The target was a bacterial nitrogenase-associated protein.

Target sequence: MANVIFYEKPGCINNTKQKALLLEAGHQVDARSLLTTPWTPETLRPFFGCLPVAQWFNPTAPRVKSGEILPSELDEETALALMIAEPILIRRPLIQVDDIFKVGFDRENIKMWIGLNSAETTSQDLETCPRTM

Starting minibinder sequence: SPLSKKERKDLAKFLKVLDGYAAKMKKYKDDPKMRKKAKKEFHKEMRALPADSPEMQAIQNEMFAKVDADDQ

Here is the predicted structure of the unmutated complex.
């Protein structure tokens, strides 16, 4: 059982399901809006760990989907500046438990990390919302 | 505040209904009639489940709102 800080896009059905999975497993969830959080490079950077910059971005964000922003071509400083200016670009959810920070919702990773009690039923991709921002 | 044991069991039922809806929406991605039917079935099944606390009602209402807005 953990206290989970969960940064979401409000109204995203996949984020709603992810929060419900955490609650069903007996965790406490402190849900915060990713879009209205006053991010700084120092507060945002920890969530990405050792991931390549290309994996920090929401692939369904309009400017990424259109090819206007090419995450594979960005350095870390430029990527963080873009995300702070336009938080919809940030891959979601951002998850913090104590001093551990993660991006995305991989059910096996979360299960191994803090535990999930979810059934064996097939589930959709939980890291992105295909239609809504 | 933490959900009770009963509330966690009821939430598992909400998740099962939501999973059923998601599976149908994936199966019928090119069939507007069946996608509309899947939304109606979600409403019928979810309304039949108890939501006995304000917290559980808020979770259930969020799921209703998201399914109603879903185009995929």
């Amino acid at each position: 059982m953990a206290n989970v800080i969960f940064y979401e896009k409000p109204g995203c059905i996949n984020n709603t399901k992810q929060k419900a999975l955490l609650l069903e497993a007996g965790h406490q969830v402190d849900a915060r809006s990713l879009l209205t959080t006053p991010w700084t490079p120092e507060t945002l950077r920890p969530f990405f760990g050792c991931l390549p910059v290309a994996q920090w971005f929401n692939p369904t964000a309009p400017r990424v989907k259109s090819g206007e922003i090419l995450p594979s071509e960005l350095d870390e400083e430029t990527a963080l500046a873009l995300m702070i200016a336009e938080p919809i670009l940030i891959r979601r959810p951002l998850i913090q438990v104590d001093d551990i920070f993660k991006v995305g919702f991989d059910r096996e990773n979360i299960k191994m990390w803090i535990g999930l009690n979810s059934a064996e039923t097939t589930s959709q991709d939980l890291e992105t919302c295909p239609r809504t921002m | 505040s933490p959900l009770s044991k009963k509330e966690r069991k009821d939430l598992a039922k909400f998740l099962k209904v939501l999973d059923g809806y998601a599976a149908k929406m994936k199966k019928y991605k090119d069939d507007p009639k069946m996608r509309k039917k899947a939304k109606k079935e979600f409403h019928k099944e979810m309304r039949a489940l108890p939501a006995d606390s304000p917290e559980m009602q808020a979770i259930q209402n969020e799921m209703f709102a998201k399914v109603d807005a879903d185009d995929q």

All structures and effects on binding described here were computed, and none was tested by experiment.

The first trial, D19E in helix 1 of the binder, was predicted to be neutral. The starting design could not be placed reliably on the target, whereas in the variant E19 lay against target K17 and formed salt bridges with target K17 and R107. This charge pairing brought no clear advantage, so the starting design remained the current lead.

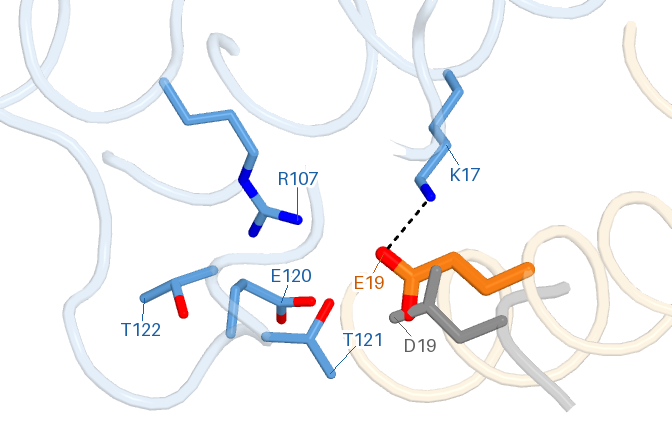
D19E, with the old side chain in gray, the new one in orange and target residues, including K17 and R107, in blue. Dashes in these pictures mark polar contacts in a single prediction; the text goes by what most predictions agree on, which may be fewer bonds.

R8K, also in helix 1, was disfavored by the calculation. Lysine kept the positive charge but offered fewer hydrogen-bond donors than arginine. With neither design in a dependable binding mode, no contact could account for the loss.

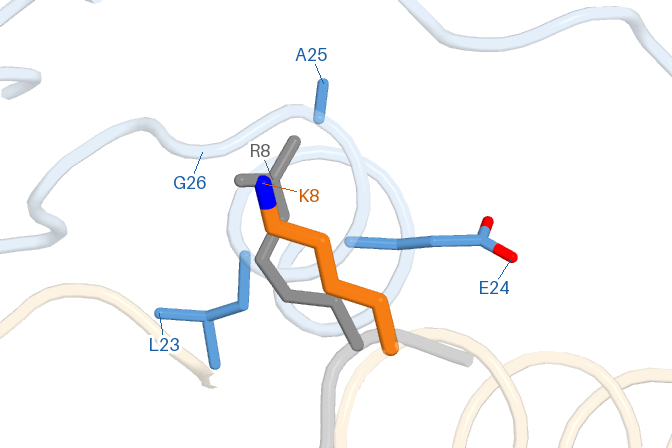
R8K beside target L23, E24, A25 and G26.

L11A was inferior by the score. It removed most of a hydrophobic side chain from helix 1, perhaps leaving less surface to bury, although the placement of both designs was uncertain.

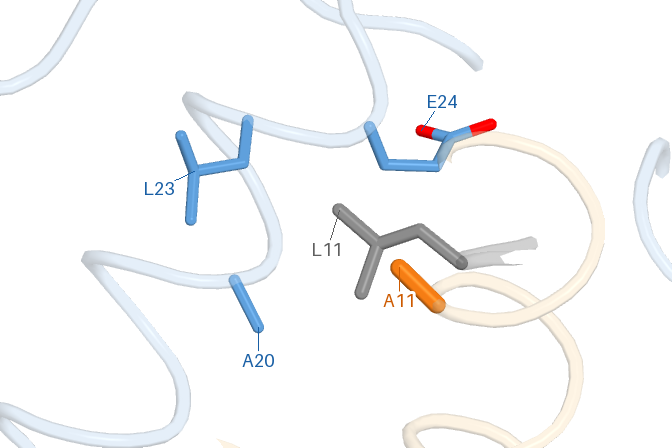
L11A with target A20, L23 and E24.

In helix 3, E62D made little difference to the calculation. The shorter acid only grazed target T16 and K19, and the mutation was not kept.

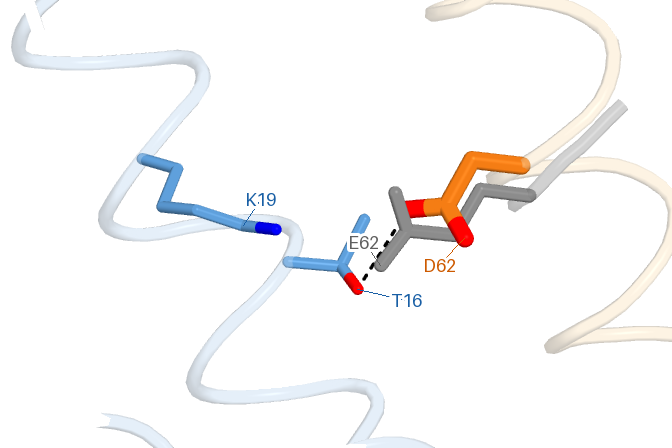
E62D near target T16 and K19.

With L15I in helix 1, the modelled interface improved. The binder now took up a well-defined position, with I15 resting on target A20, L21 and E24. Isoleucine has the same size as leucine but branches closer to the backbone, so shape probably explained its better fit to this target helix. The variant became the current lead.

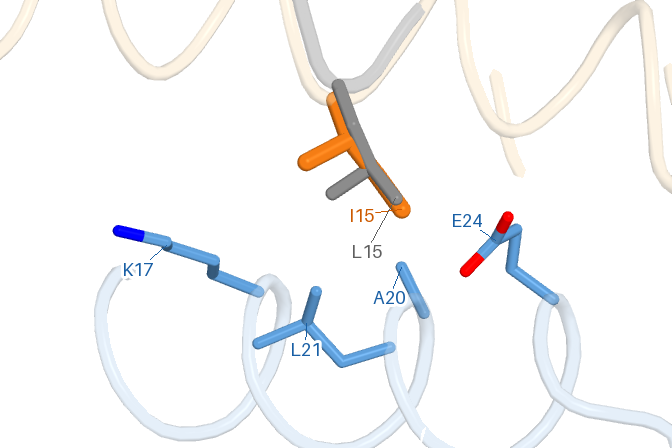
L15I with target K17, A20, L21 and E24.

A12V was predicted to be strongly deleterious. Binder A12 had sat against target E24, and with valine there the complex was no longer modelled with confidence. The branched side chain may have been too bulky for the site, or less suited to helix 1 than alanine.

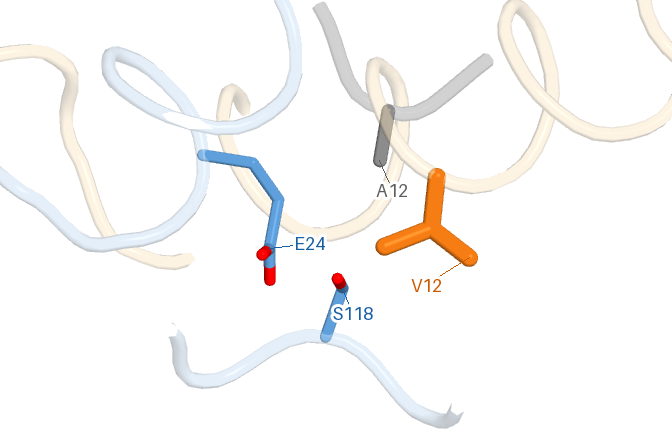
A12V near target E24 and S118.

R8K was tried again, now alongside I15, and the modelled interaction got weaker. Binder R8 had hydrogen-bonded to the backbone of target E24 and packed against target E24 and G26, whereas lysine kept only the packing on E24. Elsewhere, binder A12, E62 and K66 lost contacts while binder D19 and D70 gained some, suggesting a shift across the interface.

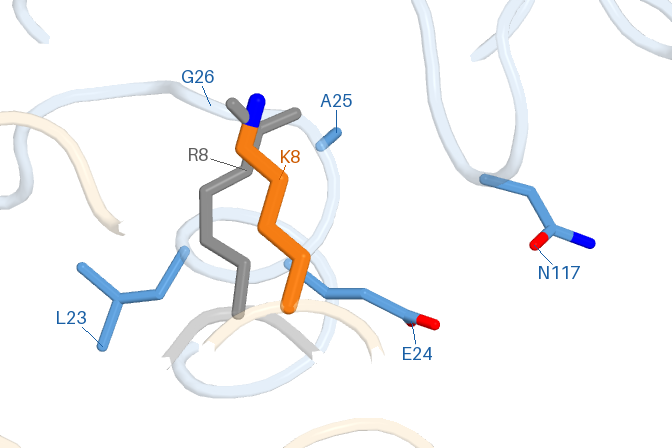
R8K with target L23, E24, A25, G26 and N117.

A22M, further along helix 1, was far superior by the score. Alanine had made no consistent contact, but methionine reached target I13, N14 and K17, and binder D19 also settled against target K17. The long, flexible, nonpolar side chain plausibly filled space that alanine had left empty. A22M joined L15I in the current lead.

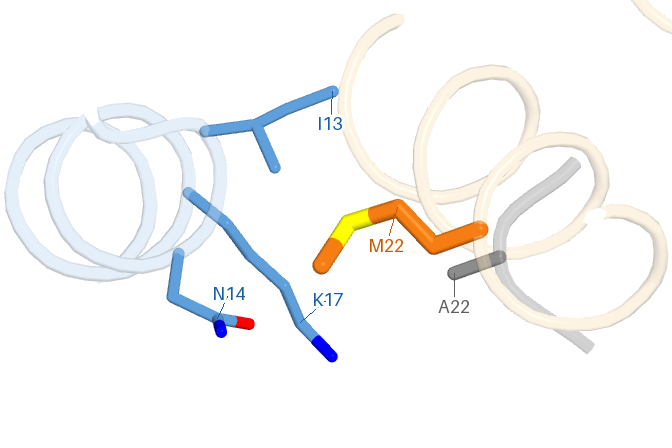
A22M with target I13, N14 and K17.

With I15A, the modelled interface deteriorated sharply. Isoleucine had covered target A20, L21 and E24, and the alanine variant had no reliable placement. A lone methyl group was presumably too small to span that patch.

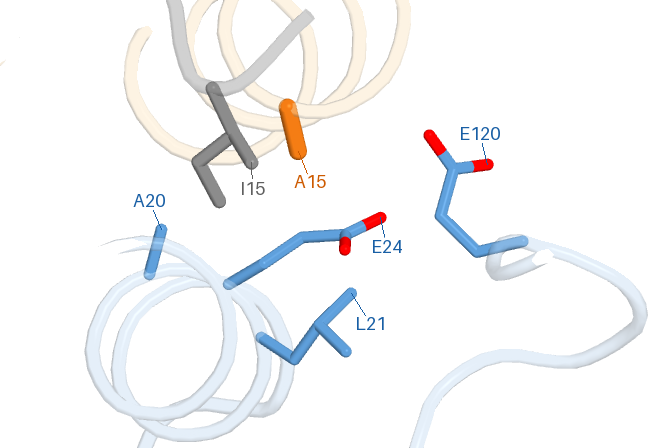
I15A beside target A20, L21, E24 and E120.

The calculation heavily disfavored L18D in helix 1. Leucine had nestled against target I13 and K17, and its replacement left the binding mode unresolved. An acid might have seemed a good partner for that lysine, but the site apparently needed nonpolar packing, which the hydrocarbon stem of a lysine can also support.

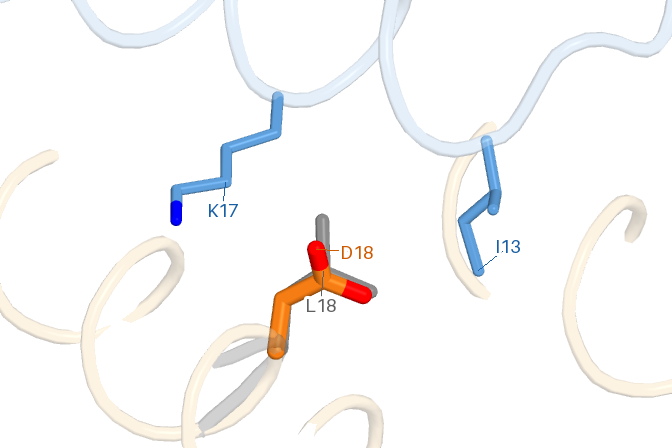
L18D, with the variant laid onto the earlier design's pose, near target I13 and K17.

K66Y in helix 3 left the score about level. Lysine had touched target G11, C12, I13 and T16, while tyrosine packed against target I13 and R131 and made a backbone hydrogen bond with the latter. Binder I59 and M63 gained contacts as binder I15, D19 and Y21 lost some. Gains on helix 3 may have been offset by losses on helix 1, and the current lead was unchanged.

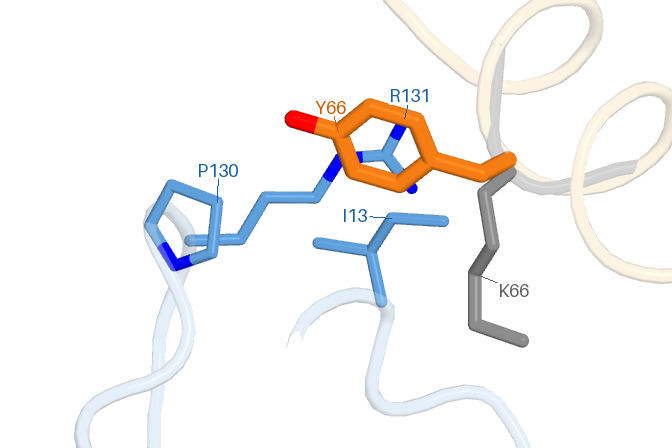
K66Y, with the old binder laid onto the new pose, near target I13, P130 and R131.

L11Q made the modelled interaction much weaker. Binder L11 had been seated among target A20, L23 and E24, and the variant could not be positioned with confidence. Burying a polar amide in this largely nonpolar patch was probably costly.

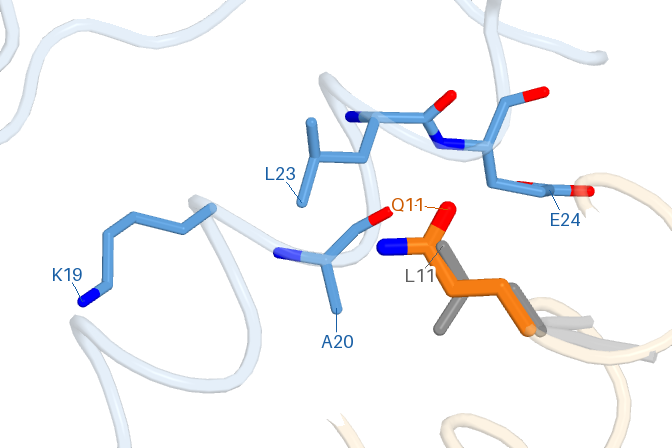
L11Q, superimposed on the earlier design's pose, with target K19, A20, L23 and E24.

At the same position, L11F was far inferior by the score. Although phenylalanine is hydrophobic, no dependable arrangement replaced leucine's packing on target A20, L23 and E24. Together with the alanine and glutamine results, this suggested that the site selected for size and shape as well as nonpolar character.

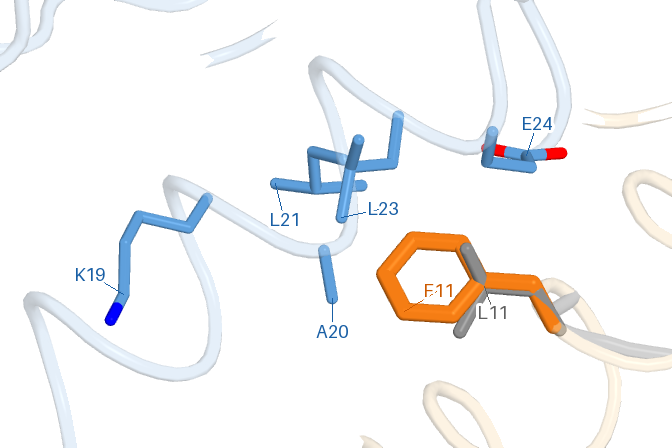
L11F, superimposed on the earlier design's pose, with target K19, A20, L21, L23 and E24.

I15V was predicted to be deleterious. Valine still met target A20 but no longer reached target L21 or E24. It kept isoleucine's branching with one carbon fewer, so length also seemed to matter, consistent with the larger penalty for alanine.

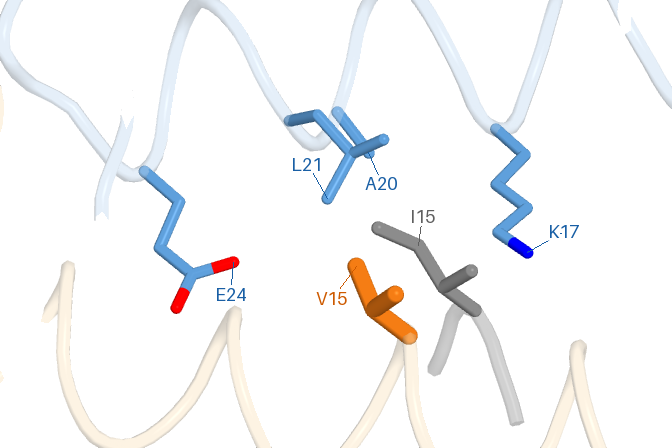
I15V with target K17, A20, L21 and E24.

K66A was favored by the calculation. Alanine retained the packing on target I13 and T16 and gave up target G11 and C12, while binder E62 lost its hydrogen bond and packing with target T16. These losses did not explain the gain. Possibly a compact, helix-favoring residue made the useful contacts at less cost than lysine or tyrosine. K66A was carried forward in the current lead.

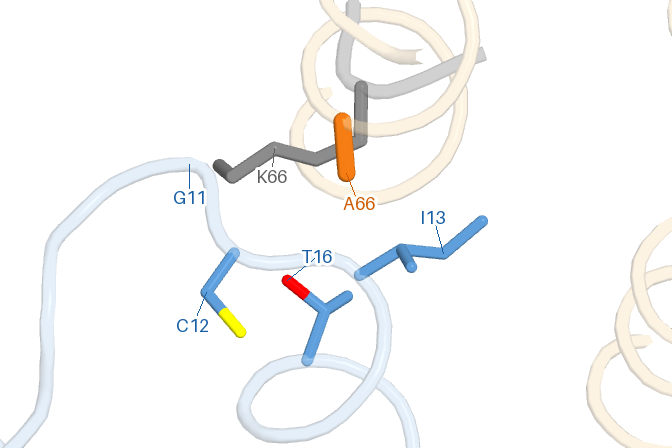
K66A beside target G11, C12, I13 and T16.

After L18E, the modelled interface deteriorated markedly. Glutamate stayed against target K17 without forming a salt bridge, and leucine's contact with target I13 disappeared. Both acids had now fared poorly here, supporting the inference that this position needed a hydrophobic side chain.

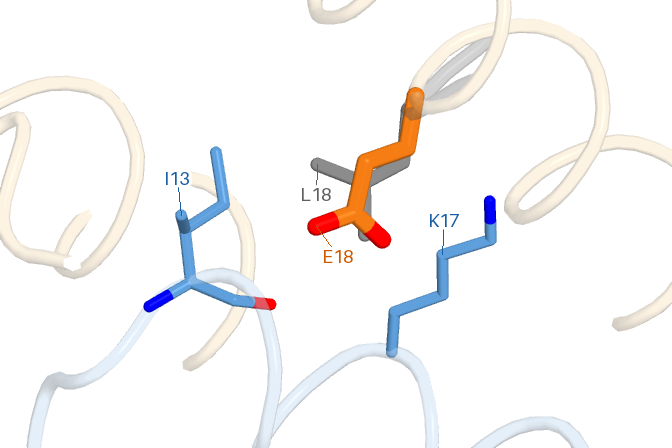
L18E with target I13 and K17.

R8Q was predicted to be neutral and was not adopted. Glutamine lay against target E24 but lacked arginine's hydrogen bond to that residue's backbone and its contact with target G26. Lysine had lost the same interactions and had been disfavored, so these local contacts did not explain the difference between the two mutations.

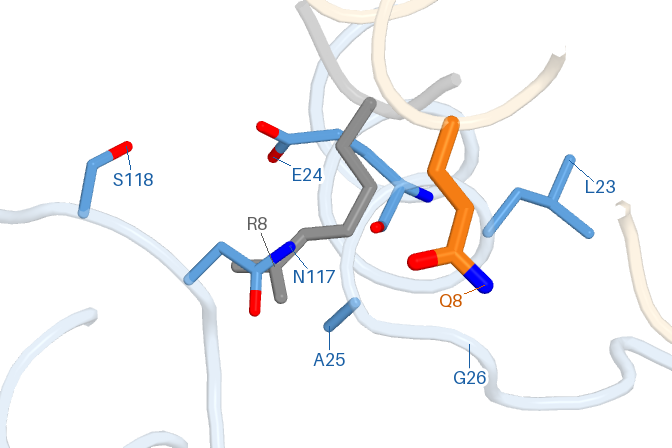
R8Q near target L23, E24, A25, G26, N117 and S118.

The best design overall carried L15I+A22M+K66A. It was far superior to the starting design by the score, and its interface was predicted with confidence.

Final minibinder sequence: SPLSKKERKDLAKFIKVLDGYMAKMKKYKDDPKMRKKAKKEFHKEMRALPADSPEMQAIQNEMFAAVDADDQ

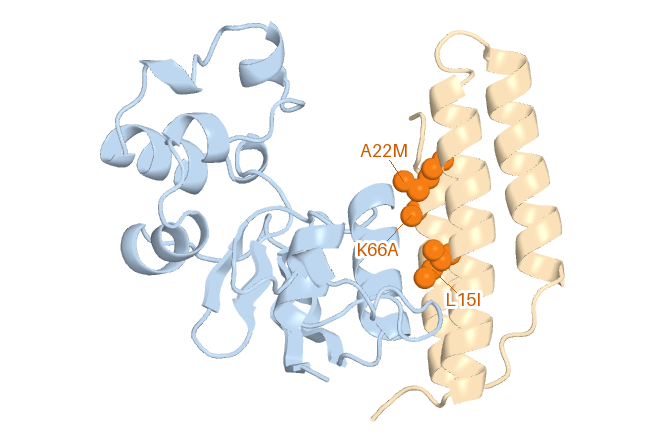
The whole final complex, with the target in pale blue, the binder in pale orange and the side chains of L15I+A22M+K66A as orange spheres.

Against this target, the predictions favored a nonpolar stripe along binder helix 1. It comprised leucine at 11 against target A20, L23 and E24, isoleucine at 15 against target A20, L21 and E24, and leucine at 18 and methionine at 22 against target I13 and K17. Alanine was preferred at binder positions 12 and 66. Binder Y21 added packing on target I13, as did binder L3 and I59 on target L23, though these positions were never varied.

Polar positions were more tolerant. Binder D19 and E62 formed salt bridges with target K17 and K19, respectively, in the final model, and exchanging one acid for the other had been neutral in the starting design. Binder position 8 accepted arginine or glutamine. The calculations argued against lysine at 8, a small, polar or aromatic replacement at 11, valine at 12, a shorter side chain at 15, and an acid at 18, even with a target lysine close by.